Scientist: The target is a Bacteroidota DNA-directed RNA polymerase sigma-70 factor.

Target sequence: MSTFEEILAGCLKQDNKSKEMIYKSFYGYLIAVILRYVRERADAEELVNDSFIKIFKNIHTFRHPQDPEQLQNAFRAWSSRISSRTAIDFLRSKKVYLNIDDISEDQHRATSESAIAQLNAQDILKLLNALPDTHRIIFNMYEIEGFSHDEIAKTLDIPVSSSRVYLTRAKNKLRELYSIPTN

Starting binder: MADEISESLLEEGMRLLDEAKAASDDDEDGDDARISLIFRAIDPLAAIEENGDDELLEEFKEELRAL

The two are predicted to dock like this:
């Protein structure tokens, strides 16, 4: 008896207990996805709740993989894309990436050699937050979520060539930041 | 179900780290792939930290350090 498959079936029927179980079980995963895009924790907490509303409204569009052992991975990928788009729409509505080119005290602290050597999630997230917003968004969309450059270009209203340039710059910067303690 | 989801998160994170280890044999393309895979492992790592599962967290961190 597979509890995850039964809980997804319950969500398709809009069963509140099934929805609550999914919410509790995937909250941590989906807020982590959103925190890769949105720096303010309070905003991320609102956006994860917005994401669950969309997930439950659109659960009927989720296609189960043929291999049942991949069911949770497929659900995480599907729900992650919904959460990513929710975060990107929020950032576009605020025009945040038009105004972020400023120095912050966090950049000095984010390059601490002890933080990078520890490789915990918070320190890794600080590396992403050192990127300008446009670079961070494009890196997340392409490398982590698997969007194509065409999809990124349409979503951000930029040329495809710009999407490629921003990605290259983001990767170069992250390679520098990741390598600092041992070079 | 919570235990099942935590184990699935660990399995996904370990799969990503194994792919990163395999990519490290390439020169320039391997470095880019390894960095990308490490950042993709953030989601399961952060979820395990949020859940407070210290044993799974330490196992995950040990594999991450090996990169």

Colleague: All structures and outcomes here are computed predictions, not measurements.

Scientist: What do Ile5Met and Ile38Val do to the binder?

Colleague: Predicted binding is essentially unchanged. In helix 1, Met5 keeps isoleucine's contact with target Phe26 and also reaches Ser25 and Gln72. In helix 2, the smaller Val38 still meets target Tyr178. The starting design remains our reference, the best so far.

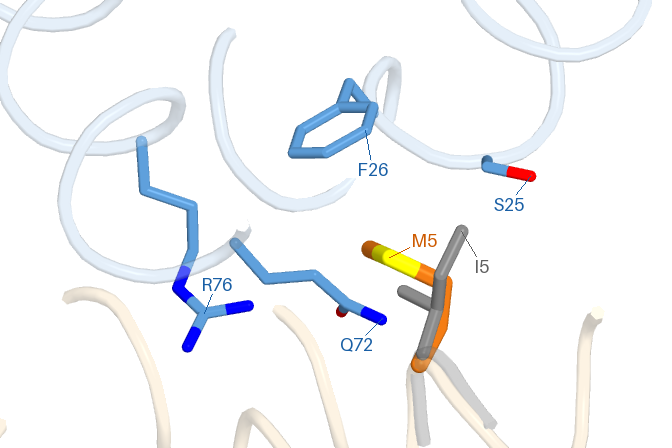
Ile5Met near target Ser25, Phe26, Gln72 and Arg76, with the old side chain gray, the new one orange and target residues blue. In every panel, a dashed line is a polar contact in that particular model; the text counts only contacts that most of the models share.

Scientist: And Glu49Tyr with Glu50Met, in helix 2?

Colleague: That variant ranks lower. Glu49 hydrogen-bonds to the backbone of target Ala121, and Glu50 rests against target Gly28. With both replaced, the binder cannot be placed reliably, and neither swap can be singled out.

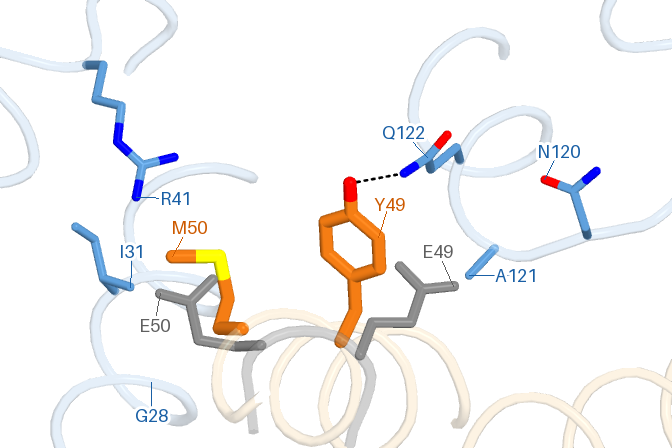
Glu49Tyr and Glu50Met near target Gly28, Asn120 and Ala121.

Scientist: What about Glu4Gln in helix 1?

Colleague: It is predicted to be harmless. Glu4 only grazes target Thr3, Phe4 and Gln72, and glutamine just brushes Gln72, so the charge seems dispensable.

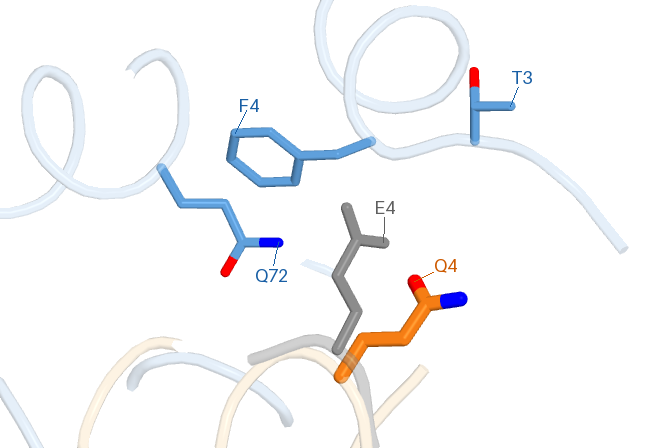
Glu4Gln beside target Thr3, Phe4 and Gln72.

Scientist: Suppose Glu49Trp comes alone?

Colleague: Predicted binding is reduced, and the binder's position becomes uncertain. Tryptophan cannot accept a hydrogen bond as glutamate does, and its bulk may fit poorly beside target Ala121.

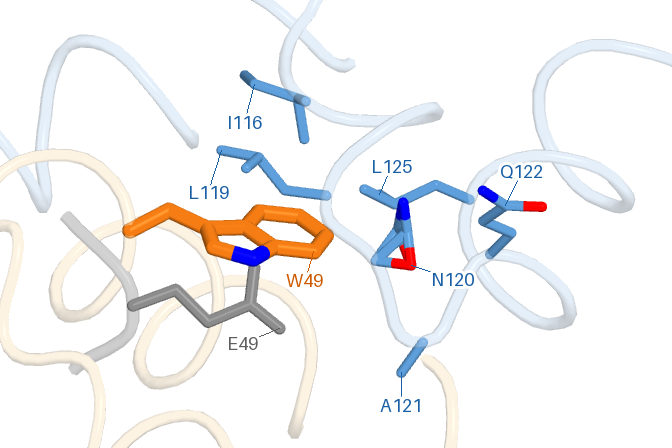
Glu49Trp near target Leu119, Asn120 and Ala121.

Scientist: How does Glu4Asp fare?

Colleague: It ranks level with the reference. Like glutamine, the shorter aspartate only skims target Gln72, which suggests a peripheral position.

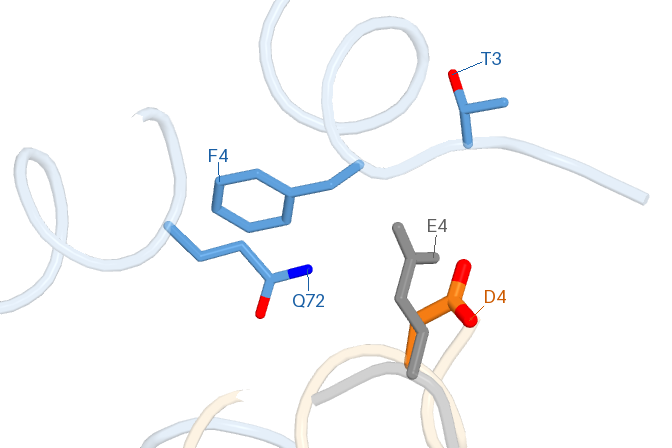
Glu4Asp beside target Thr3, Phe4 and Gln72.

Scientist: And Ala46Gly in helix 2?

Colleague: Predicted affinity holds steady. Alanine scarcely meets target Ala32 and Ala121, and glycine is similarly marginal. Binder Ile42 gains contact with target Arg36 while binder Ser8 loses its packing against target Gln72, with no net benefit.

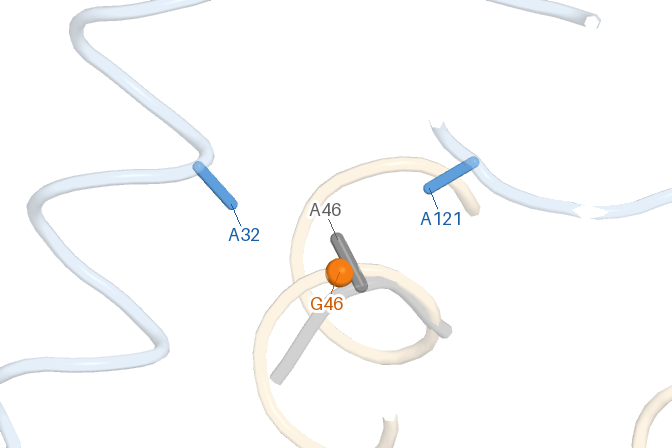
Ala46Gly near target Ala32 and Ala121.

Scientist: What happens with Leu64Ser in helix 3?

Colleague: The predicted effect is neutral. Leucine lies against target Leu119. Serine keeps that contact and hydrogen-bonds to its backbone, perhaps offsetting the lost hydrophobic surface.

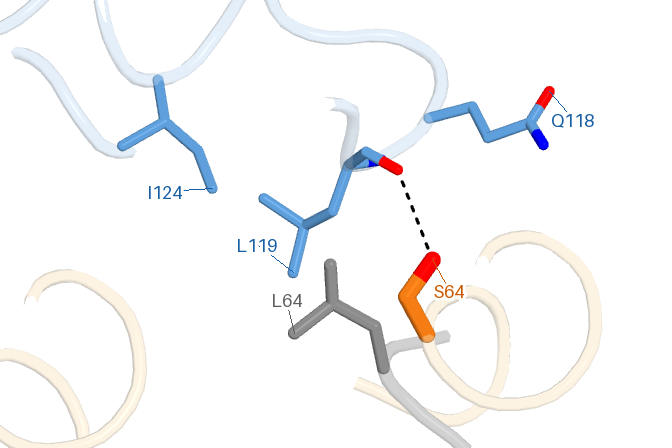
Leu64Ser near target Gln118, Leu119 and Ile124.

Scientist: And Ile5Thr together with Arg65Ala?

Colleague: The ranking hardly moves. Thr5 touches target Ser25 instead of Phe26, while position 65 in helix 3 only grazes target Leu119 either way. None of the swaps so far is kept.

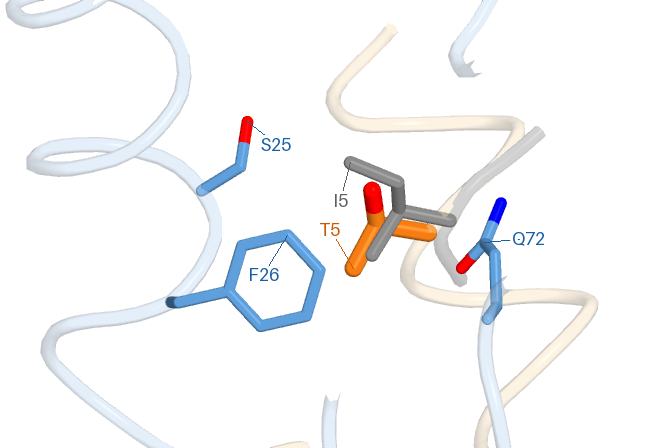
Ile5Thr near target Ser25, Phe26 and Gln72.

Scientist: What does Glu50His do?

Colleague: Predicted binding is greatly improved, making this the new reference. Glutamate rested on target Gly28, whereas histidine also covers Tyr27. A flat ring plausibly suits the surface that glycine leaves open. Elsewhere, binder Glu12 gains a hydrogen bond to target Tyr29, and binder Ile38 meets target Ile124.

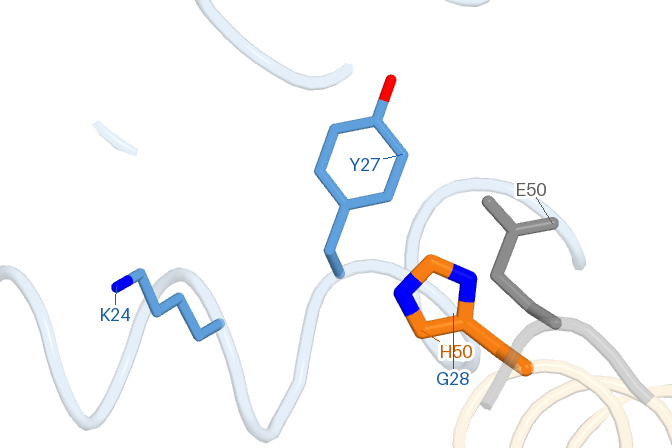
Glu50His near target Lys24, Tyr27 and Gly28.

Scientist: On that background, what about Leu64Phe?

Colleague: Predicted binding is about the same, so leucine stays. The ring leans on target Leu119 as leucine did, while binder Lys61 loses a hydrogen bond to target Asn120. Extra bulk seems to add little.

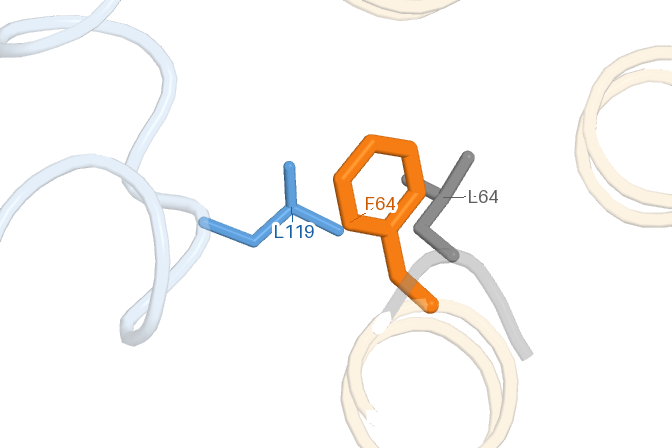
Leu64Phe beside target Leu119.

Scientist: And Arg34Met with Glu49Phe, both in helix 2?

Colleague: The predicted effect is strongly negative, and no dependable arrangement emerges. Arg34 had no lasting target contact, whereas Glu49 held the backbone of target Ala121. Losing that bond is the likelier cause, given the tryptophan result, though the pair doesn't isolate it.

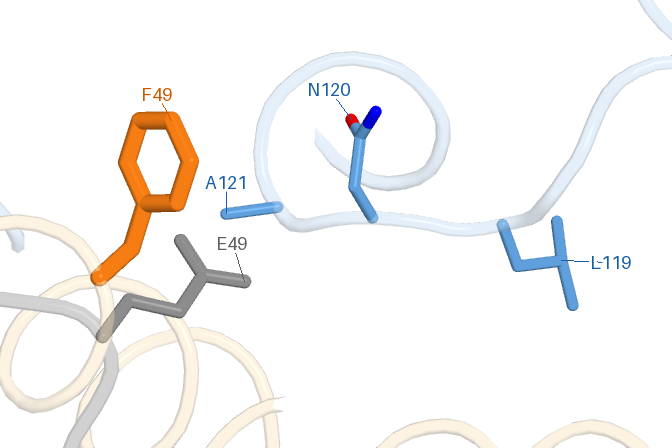
Glu49Phe near target Leu119, Asn120 and Ala121.

Scientist: What comes of Glu28Pro and Ala47Gly?

Colleague: This variant ranks much higher and becomes the reference. Loop position 28 has no stable target contact with either residue. In helix 2, Ala47 sat against target Tyr29, while glycine only brushes Gly28 and Tyr29. Binder Glu4 gains a hydrogen bond to target Gln72, but the contacts hardly explain the gain. Proline might stiffen the loop, or glycine might let the helix settle closer.

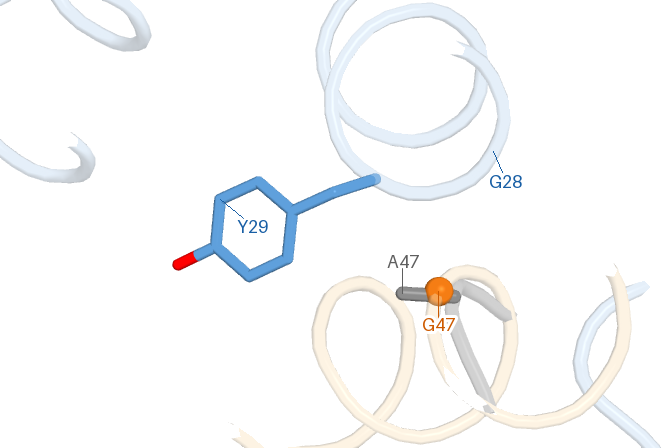
Ala47Gly near target Gly28 and Tyr29.

Scientist: What about Pro44Leu in helix 2?

Colleague: Predicted affinity is far lower. Proline nestles against target Tyr29, and with leucine the complex is no longer modelled with confidence. The compact ring may provide a fit or helix shape that leucine cannot.

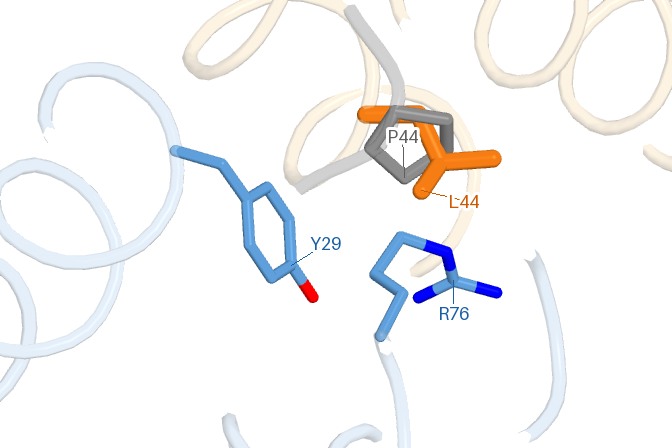
Pro44Leu near target Tyr29 and Arg76.

Scientist: And Ile42Ser, in the same helix?

Colleague: It is predicted to be very harmful. Isoleucine sits against target Arg36, Ile124 and Leu125, while serine merely grazes Arg36. A small polar group probably leaves that hydrophobic patch uncovered. Binder Glu4, Glu12 and Arg15 lose contacts too.

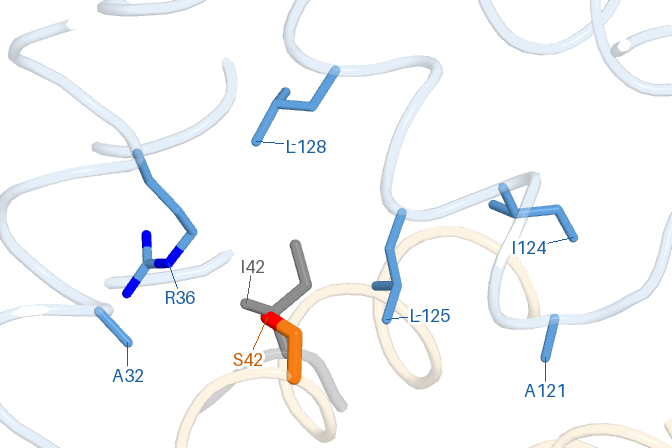
Ile42Ser near target Arg36, Ile124, Leu125 and Leu128.

Scientist: How about Leu9Glu with Leu45Ile?

Colleague: Predicted binding is sharply reduced. In helix 1, Glu9 still touches target Tyr29 and Arg76, as leucine did, and in helix 2, Ile45 firms up a faint contact with target Ala121. Binder Arg15 loses a hydrogen bond to target Asn73. Burying a charge beside Tyr29 may be costly, but the swaps can't be separated.

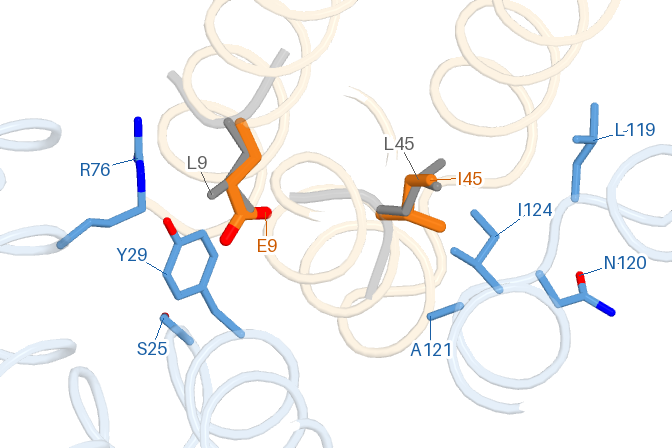
Leu9Glu and Leu45Ile near target Tyr29, Arg76 and Ala121.

Scientist: And Ile5Val with Leu64Gln?

Colleague: The pair ranks far lower. Val5 keeps target Phe26 but trades Phe4 for Ser25. Leu64 was only brushing target Leu119, and Gln64 meets target Ile53 instead. Binder Glu12 also loses its hold on target Tyr29. Both positions tolerated other swaps, so the cause is unclear, though the binder may have shifted.

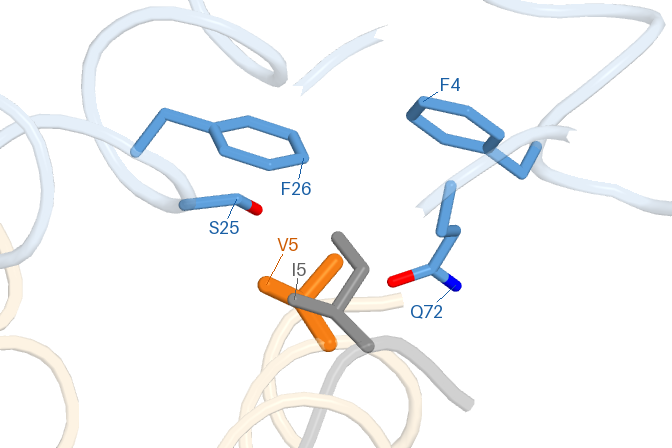
Ile5Val near target Phe4, Ser25 and Phe26.

Scientist: What does Leu9Val do alone?

Colleague: Predicted affinity drops steeply, leaving no trustworthy placement. Leucine spans target Tyr29 and Arg76. Valine may be too short for that, and it is also less suited to a helix.

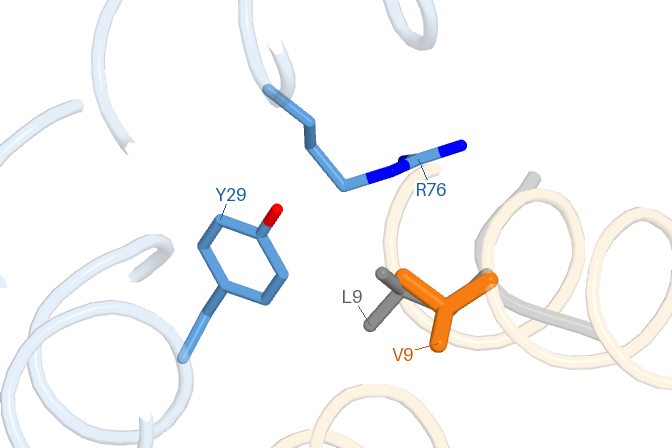
Leu9Val near target Tyr29 and Arg76.

Scientist: And Leu9Tyr with Phe39Thr?

Colleague: Predicted binding is improved, and both swaps are kept. Tyr9 retains target Tyr29 and Arg76 and adds a hydrogen bond to the backbone of Ser25. In helix 2, Thr39 keeps target Leu128 and Phe139 but gives up phenylalanine's contacts with Ile124, Leu127 and Leu174. Binder Asp31 and Arg34 now reach target Tyr178, and binder Ile35 meets target Leu174. Tyrosine's reach may help, or the smaller threonine may let the helix reseat, but neither is tested alone.

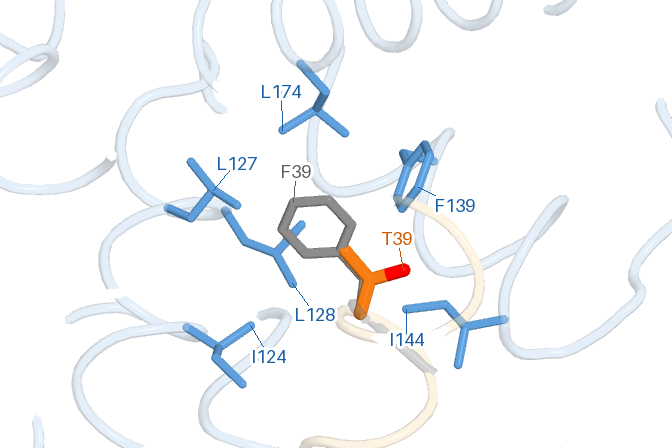
Phe39Thr near target Ile124, Leu127, Leu128, Phe139 and Leu174.

Scientist: Which design is best overall?

Colleague: That last variant, which carries Leu9Tyr, Glu28Pro, Phe39Thr, Ala47Gly and Glu50His. It ranks far above the start, with a confidently predicted interface.

Final binder: MADEISESYLEEGMRLLDEAKAASDDDPDGDDARISLITRAIDPLAGIEHNGDDELLEEFKEELRAL

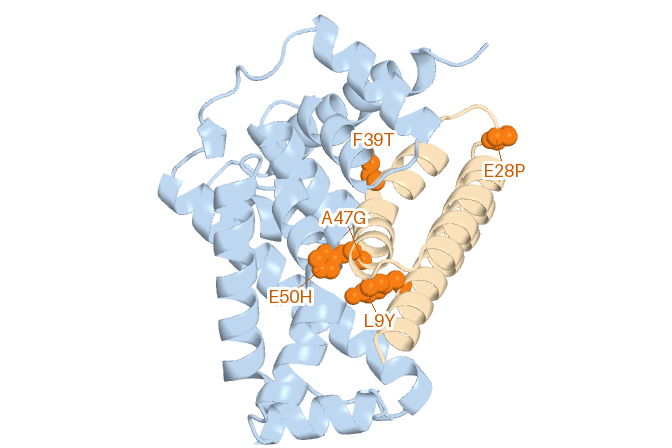
The final complex, with the target pale blue, the binder pale orange and side chains that differ from the start as orange spheres.

Scientist: So what does this target want from a binder?

Colleague: The predictions favor an interface carried by helices 1 and 2. Around target Tyr29, they favor a large uncharged side chain at binder position 9, proline at 44 and a hydrogen-bonding glutamate at 12. Binder position 42 appears to need a hydrophobic side chain for target Ile124 and Leu125. Histidine at 50 suits target Tyr27 and Gly28, and glutamate at 49 suits the backbone of target Ala121. Binder Asp32 and Asp43 form modelled salt bridges with target Arg175 and Arg36, though neither was varied.

Pro28 with Gly47, and Tyr9 with Thr39, are supported only as pairs, while binder positions 4 and 46 look permissive. The predictions argue against aromatic rings at 49, serine at 42, leucine at 44 and valine at 9, and against pairing Glu9 with Ile45 or Val5 with Gln64.